A site built from helices sets a binder an awkward chemical problem. Its nonpolar side chains, which offer surface to bury, lie among charged and amide groups that give up their water only at a cost. Such was the site on tubulin-specific chaperone A from Coemansia, where leucine, valine, methionine and tyrosine were interspersed with glutamate, glutamine, arginine and lysine. The binder was a nanobody (VHH). All structures and outcomes described here were predicted by a computer model of the interface, and none was measured.

The target sequence was: MAASLQTPILKSLKIKTGAVKRLVREREVYILEVEQQRDRIDKLHQKEGIDDADIRKQNEVLEETLQMIPYMERRIREAMQDLENLVLAAKKDGAEVPELTDASDAVTAAKQALPDIRPVASK

The starting nanobody was: QVQLVESGGGLVRPGGSLRLSCAASGSIFRINRMGWYRQAPGKQRELVARISNIGLTDYADSVKGRFTISRDNAKNAVYLQMNSLKPEDTAVYYCNALVLKDLFEDYWGQGTQVTVSS

A model of the two together, with the target as the first chain:
């Protein structure tokens, strides 16, 4: 009886854990891309004969990249809450499996990656 | 050189379906967002659907619920499943990709004709 109820939960734990981990990694990639794009734009300003249209295009790309970060933070919060709810349900059913530990670790890592209070960008 | 090649257009009756495909090739470091635009005779090119490199989608209001965009990052490909086609969907459909070489640039395909007619 208990084993047949745990199998669907184990599959869901794996899927939701993977989703949280991927979203956290992708947010880190976008943060790095913001800095790389800023560097590219700075170098463009140093070149002779650069068309204003080229600079405007790169600033548009930077703005698009910046907008992805808060969107991904919202998606991480949603996925993390969903996974945390599943962890609680699985523990209530008495599951003791490595997938539960992996899921709990992913929730902890996601909480550490997200800002509780994001510093105001001064300048 | 970066090239985008579309396929899958054609003639279909109202209510029918088509699937567009587009693959990017050439000197590519990375592809960011990909999408589909369309242009009917005498009209400006308009966004149909767009998908980010992580699968986030954006659709024109006129196609929501009927069209589905998807991508295969391993193949550098984007797809547009078009269901419940209407005569108003008749246009040339263009593939678009934001590609990083030295700088980010938008690249466009040559277009594929979609005609929805009785």
């Amino acid at each position: 009886m208990a084993a047949s109820l745990q199998t669907p939960i184990l599959k869901s734990l794996k899927i939701k854990t993977g989703a949280v981990k991927r979203l956290v990694r992708e947010r880190e990639v976008y943060i790095l891309e913001v800095e790389q794009q800023r560097d590219r734009i700075d170098k463009l300003h140093q070149k002779e004969g650069i068309d204003d249209a080229d600079i405007r295009k790169q600033n548009e790309v930077l703005e698009e990249t910046l907008q992805m970060i808060p969107y991904m933070e919202r998606r991480i919060r949603e996925a993390m809450q969903d996974l945390e709810n599943l962890v609680l349900a699985a523990k209530k059913d008495g599951a003791e499996v490595p997938e539960l530990t992996d899921a709990s670790d992913a929730v902890t890592a996601a909480k550490q990656a997200l800002p509780d209070i994001r510093p105001v960008a001064s300048k | 050189q970066v090239q985008l090649v579309e396929s899958g257009g054609g003639l279909v009756r109202p209510g029918g379906s088509l699937r567009l495909s587009c693959a990017a090739s050439g000197s590519i470091f990375r592809i960011n967002r990909m999408g589909w635009y369309r242009q009917a005779p005498g009209k400006q090119r308009e966004l149909v659907a767009r998908i980010s490199n992580i699968g986030l989608t954006d659709y024109a209001d006129s196609v929501k619920g009927r069209f589905t965009i998807s991508r295969d990052n391993a193949k550098n490909a984007v797809y547009l499943q078009m269901n419940s086609l209407k005569p108003e969907d008749t246009a040339v459909y263009y593939c678009n990709a934001l590609v990083l070489k030295d700088l980010f640039e938008d690249y466009w395909g040559q277009g594929t004709q979609v005609t929805v007619s009785s």

Residues were numbered sequentially along each chain, without an antibody numbering scheme. In the starting model, the binder's CDR2 loop placed N53, I54 and L56 on a patch formed by target E26, Y30, M68, Y71 and M72. CDR3 spread L98, L100, L103 and F104 over target Q37, R40, L44, Q58 and V61. Binder R30, R33 and D106 formed salt bridges with target E33, E64 and K57, respectively. A script chose the mutations, and each mutant was made from, and compared with, the best design so far, called the incumbent.

The F104L mutant was predicted to engage the target far less strongly than the incumbent did. Binder F104 had rested against target Q37 and V61 while its backbone formed a hydrogen bond with Q58. The mutant could not be placed reliably, so its contacts were unknown. Since leucine is also nonpolar, the loss suggested that the size or flat face of the ring mattered.

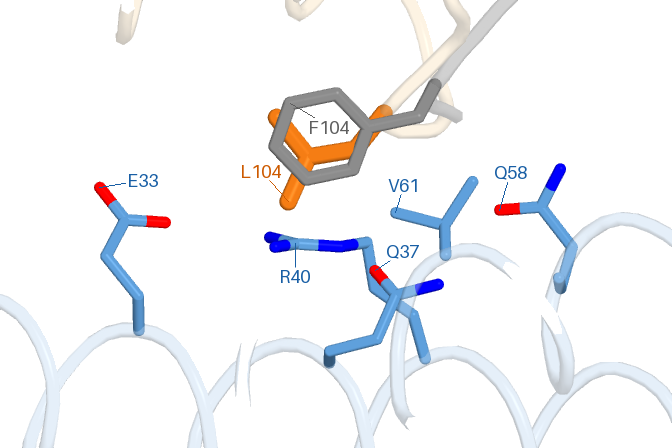
Binder mutation F104L is shown near target Q37, Q58 and V61, with the old side chain gray, the new one orange and target residues blue. Each close-up shows one of several predicted models, with close polar atoms joined by dashes; the description keeps to bonds found in a majority of the models.

Set against the incumbent, the mutant carrying S52N, L103V and F104K proved far inferior in computed binding. Binder S52 had only grazed target Y30 and M68, whereas L103 had lain against target L44 and Q58. No dependable arrangement of the complex emerged. Shortening the leucine and putting a charge where F104 had covered target V61 were both plausible costs, but the three mutations could not be judged separately.

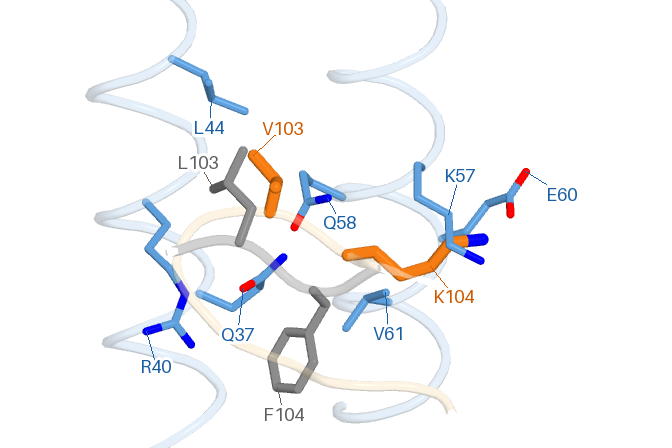
Binder mutations F104K and L103V are overlaid on the earlier pose, near target Q37, L44, Q58 and V61.

With I54M, the binder was expected to hold the target far less avidly. Binder I54 had nestled among target E26, Y30, M68 and M72, and the model found no convincing fit for the mutant. Methionine is similarly greasy but longer, unbranched and more flexible, so the position may have preferred a compact, branched side chain.

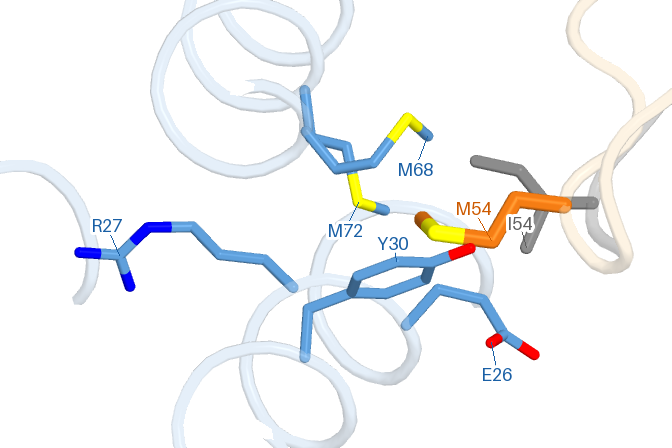
Binder mutation I54M is overlaid on the earlier pose, among target E26, Y30, M68 and M72.

For the mutant combining N32V, N53S and I54V, the predicted strength of binding shrank. All three original residues had met target Y30: N32 marginally, N53 through a hydrogen bond and close contact, and I54 through packing. The new contacts were uncertain. Shorter side chains at 53 and 54 might have failed to reach the tyrosine, although no single mutation could be blamed.

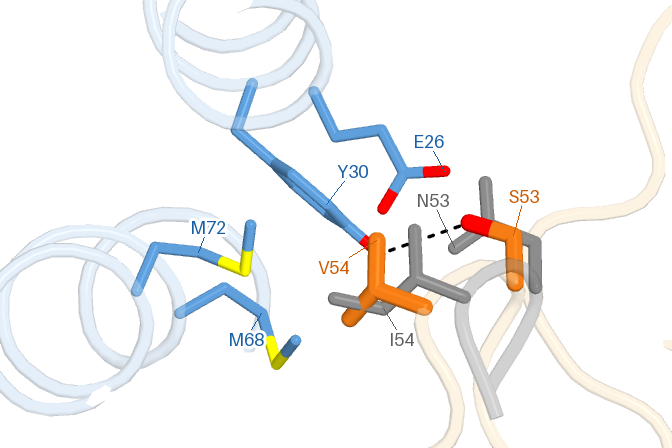
Binder mutations I54V and N53S are shown with target E26, Y30, M68 and M72.

D106Y on the binder sent modelled binding far below that of the incumbent. The aspartate had formed a salt bridge with target K57, and the tyrosine mutant had no well-defined position on the target. A neutral phenol cannot reproduce that ion pair and needs much more room, so lost charge, added bulk or both could have been responsible.

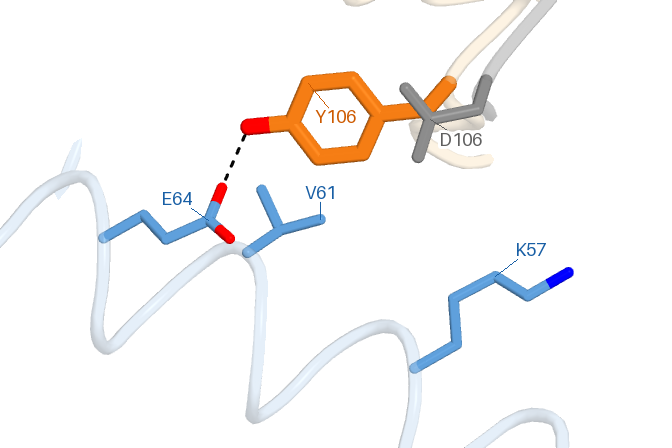
Binder mutation D106Y is shown beside target K57, V61 and E64.

The mutant bearing S52I, L103N and D106Q engaged the target far less strongly in the prediction than the incumbent did. Its geometry was unresolved, but the old contacts suggested possible causes. L103N put a polar amide where leucine had met target L44, D106Q removed the charge facing target K57, and S52I added bulk near target Y30 and M68. Their separate contributions remained unknown.

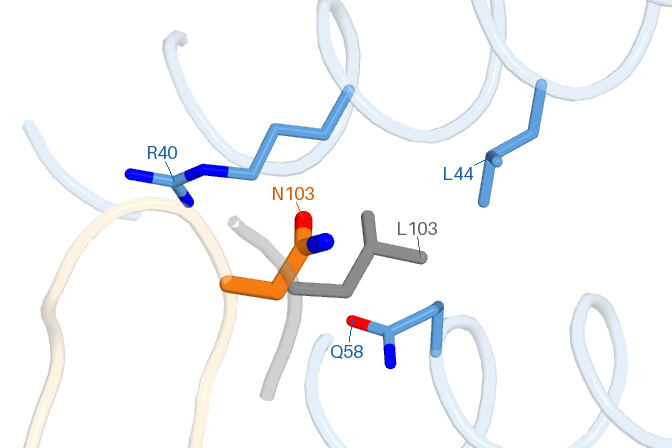
Binder mutation L103N is shown with target R40, L44 and Q58.

When the L98F mutant was compared with the incumbent, its computed binding was greatly inferior. Binder L98 had made a nonpolar contact with target V61, and no trustworthy placement was found once it became phenylalanine. Because binder F104 leaned on the same valine, there may have been too little space for another rigid ring.

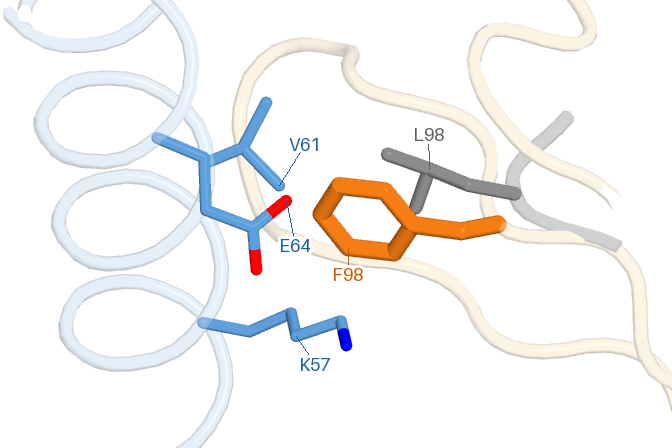
Binder mutation L98F is overlaid on the earlier pose, next to target K57, V61 and E64.

With R30I, I54L and L56Y, the binder was predicted to bind more avidly, and this mutant became the incumbent, carrying all three mutations forward. Binder L56 had touched target M68 and Y71. Y56 kept those partners, extended to L23, E26, Y30, M72 and R75, and formed a hydrogen bond with E26. Tyrosine suits such a mixed patch, since its ring can lie against methionines and aromatics while its hydroxyl meets a carboxylate.

The neighbouring contacts shifted as well. Binder L54 retained target E26 and Y30 but exchanged M68 and M72 for V29. The hydrogen bond to target Y30 passed from binder N53, which also lost its packing there, to S52. Binder I30 had no consistent partner, so both the salt bridge to target E33 and a potentially repulsive approach to target R40 disappeared. The wider reach of Y56 was an attractive explanation for the gain, but no mutant isolated it.

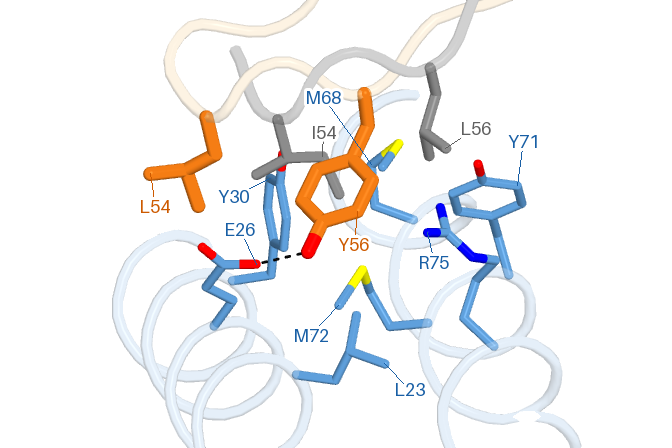
Binder mutations L56Y and I54L are shown among target L23, E26, Y30, M68, Y71, M72 and R75.

For L98F, now made on the new incumbent, the modelled strength of binding shrank sharply. Binder L98 had still been in contact with target V61, and the mutant again lacked a credible binding geometry. The changes in CDR1 and CDR2 had apparently done nothing to accommodate a ring at this CDR3 position.

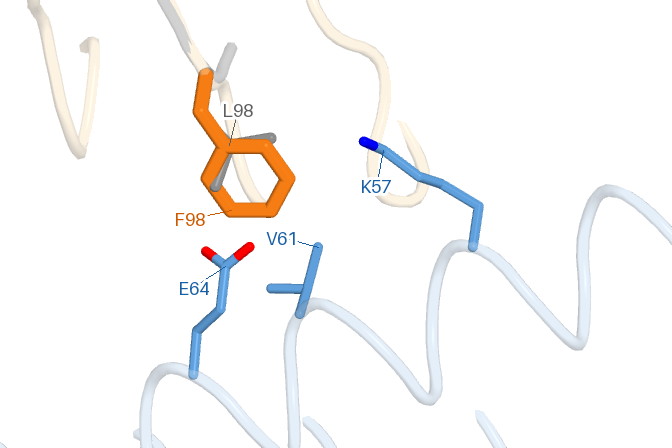
Binder mutation L98F is superimposed on the incumbent's pose, with target K57, V61 and E64.

R33Y, L98M and L103F together brought predicted binding far down relative to the incumbent. They removed the binder's salt bridge to target E64, replaced the branched side chain on target V61 with a flexible one, and enlarged the residue that now lay against target L44, D54 and Q58. The model could not settle on a complex, and any of these changes might have contributed.

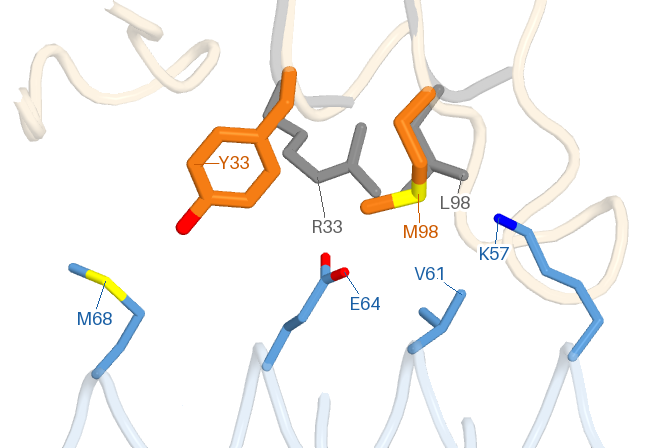
Binder mutations R33Y and L98M are overlaid on the earlier pose, near target K57, V61, E64 and M68.

The L103A mutant was computed to engage the target far less strongly than the incumbent did. A methyl group could hardly span target L44, D54 and Q58 as the leucine had, and the mutant's placement was unreliable. This single mutation implied that the surface covered by binder L103 was an important part of the interface.

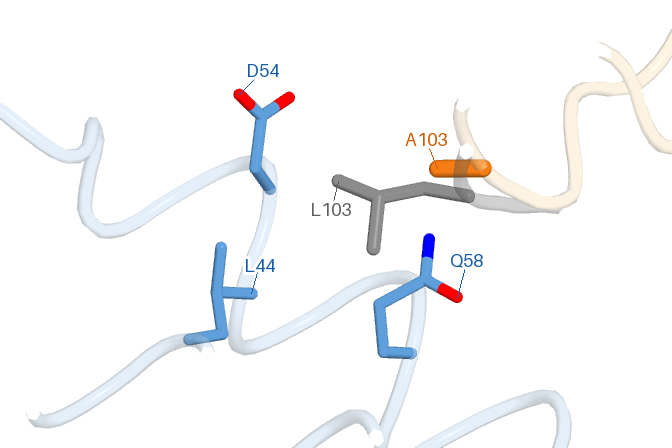
Binder mutation L103A is overlaid on the earlier pose, beside target L44, D54 and Q58.

The mutant with Y56A, L98D and F104M was set against the incumbent, and its predicted binding was far inferior. It lacked the tyrosine that had stretched across the patch around target M68, carried a carboxylate where leucine had met target V61, and lost the ring beside target Q37. No new contacts could be assigned with confidence. Each change was chemically suspect, and the result did not rank them.

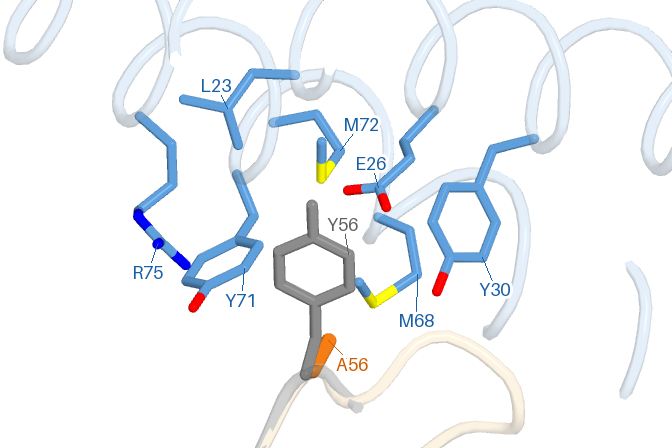
Binder mutation Y56A is overlaid on the earlier pose, among target L23, E26, Y30, M68, Y71, M72 and R75.

With L103F alone, the binder was expected to bind less avidly. The phenylalanine still reached target L44 but gave up the leucine's contacts with D54 and Q58, and binder Y56 lost touch with target R75. The penalty was milder than for alanine, which suggested that nonpolar bulk did part of the job at 103 and that the shape of leucine also counted.

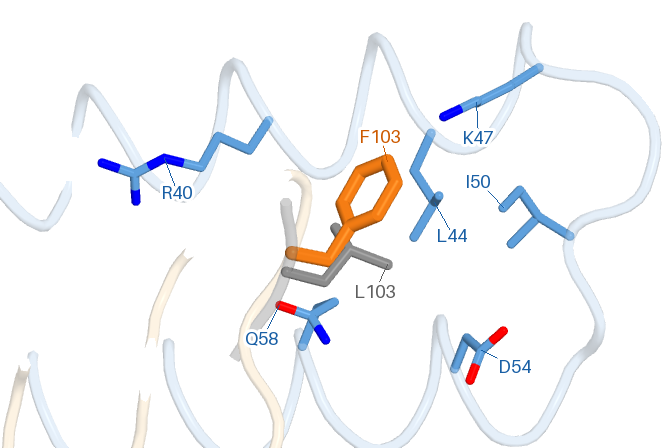
Binder mutation L103F is shown with target residues including L44, D54 and Q58.

For the R50K mutant, the predicted strength of binding grew, and it became the incumbent. Arginine and lysine at this binder position both merely brushed target E64, so the local contacts did not explain the gain. Further along CDR2, however, binder N53 acquired hydrogen bonds to target Y30 and E33. The smaller cation may have let the loop settle differently while preserving its charge.

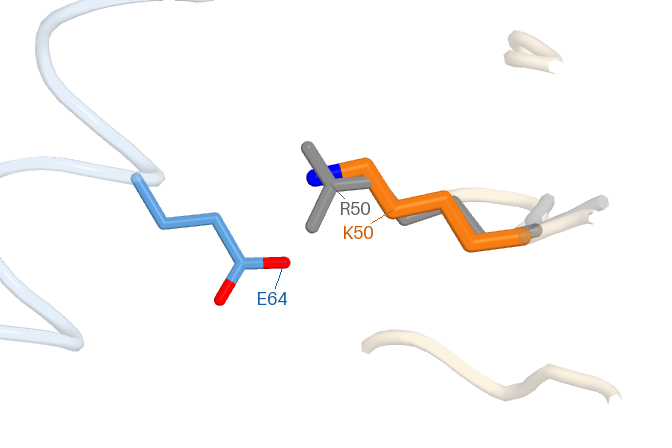
Binder mutation R50K is shown near target E64.

N53Q on the binder lowered computed binding relative to the incumbent and was not retained. The asparagine had formed hydrogen bonds with target Y30 and E33, whereas the glutamine made no lasting contact. Both carry an amide, so the extra methylene probably moved that group out of register with its partners.

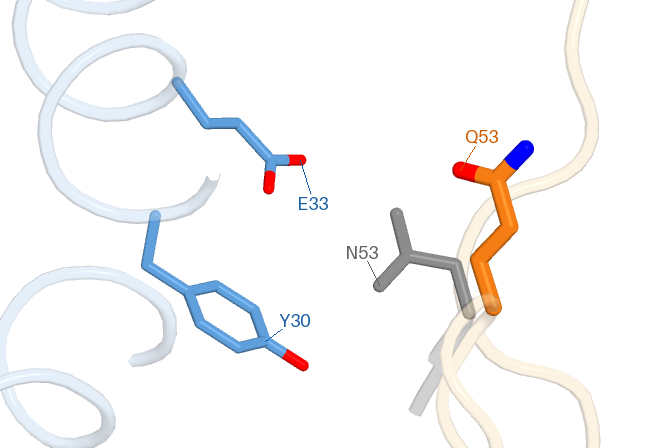
Binder mutation N53Q is shown with target Y30 and E33.

The best design overall therefore carried R30I, R50K, I54L and L56Y. It was predicted to bind far better than the starting nanobody, although confidence in its modelled interface was only moderate.

Its sequence was: QVQLVESGGGLVRPGGSLRLSCAASGSIFIINRMGWYRQAPGKQRELVAKISNLGYTDYADSVKGRFTISRDNAKNAVYLQMNSLKPEDTAVYYCNALVLKDLFEDYWGQGTQVTVSS

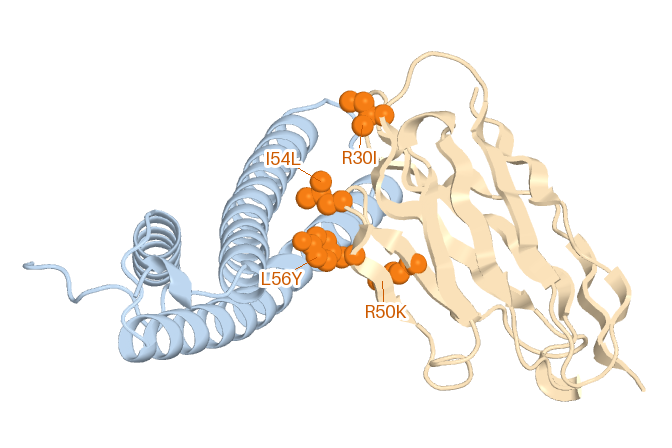
The whole final complex is shown with the target pale blue, the binder pale orange and the side chains that differ from the start as orange spheres.

In CDR2, the predictions favored a binder with tyrosine at 56, covering the patch around target Y30, M68, Y71 and M72 and hydrogen-bonding to E26, alongside a branched leucine at 54. That pair was supported only as a package with isoleucine at binder position 30. Short polar side chains, S52 and N53, supplied hydrogen bonds to target Y30, with N53 also reaching E33, and lysine was preferred to arginine at binder position 50.

In CDR3, the predictions favored the starting residues: leucine at 98 and phenylalanine at 104 around target V61, leucine at 103 against target L44 and Q58, and aspartate at 106 opposite target K57. Binder L100 on target R40 and binder R33 opposite target E64 also persisted, though neither was tested alone. The changes to avoid were a ring at 98, leucine in place of the ring at 104, a much smaller or larger residue at 103, tyrosine in place of the charge at 106, methionine at 54 and a longer amide at 53. Several of these preserved the chemical class of the side chain, so in the model this target asked for a particular length and shape as well as matching polarity.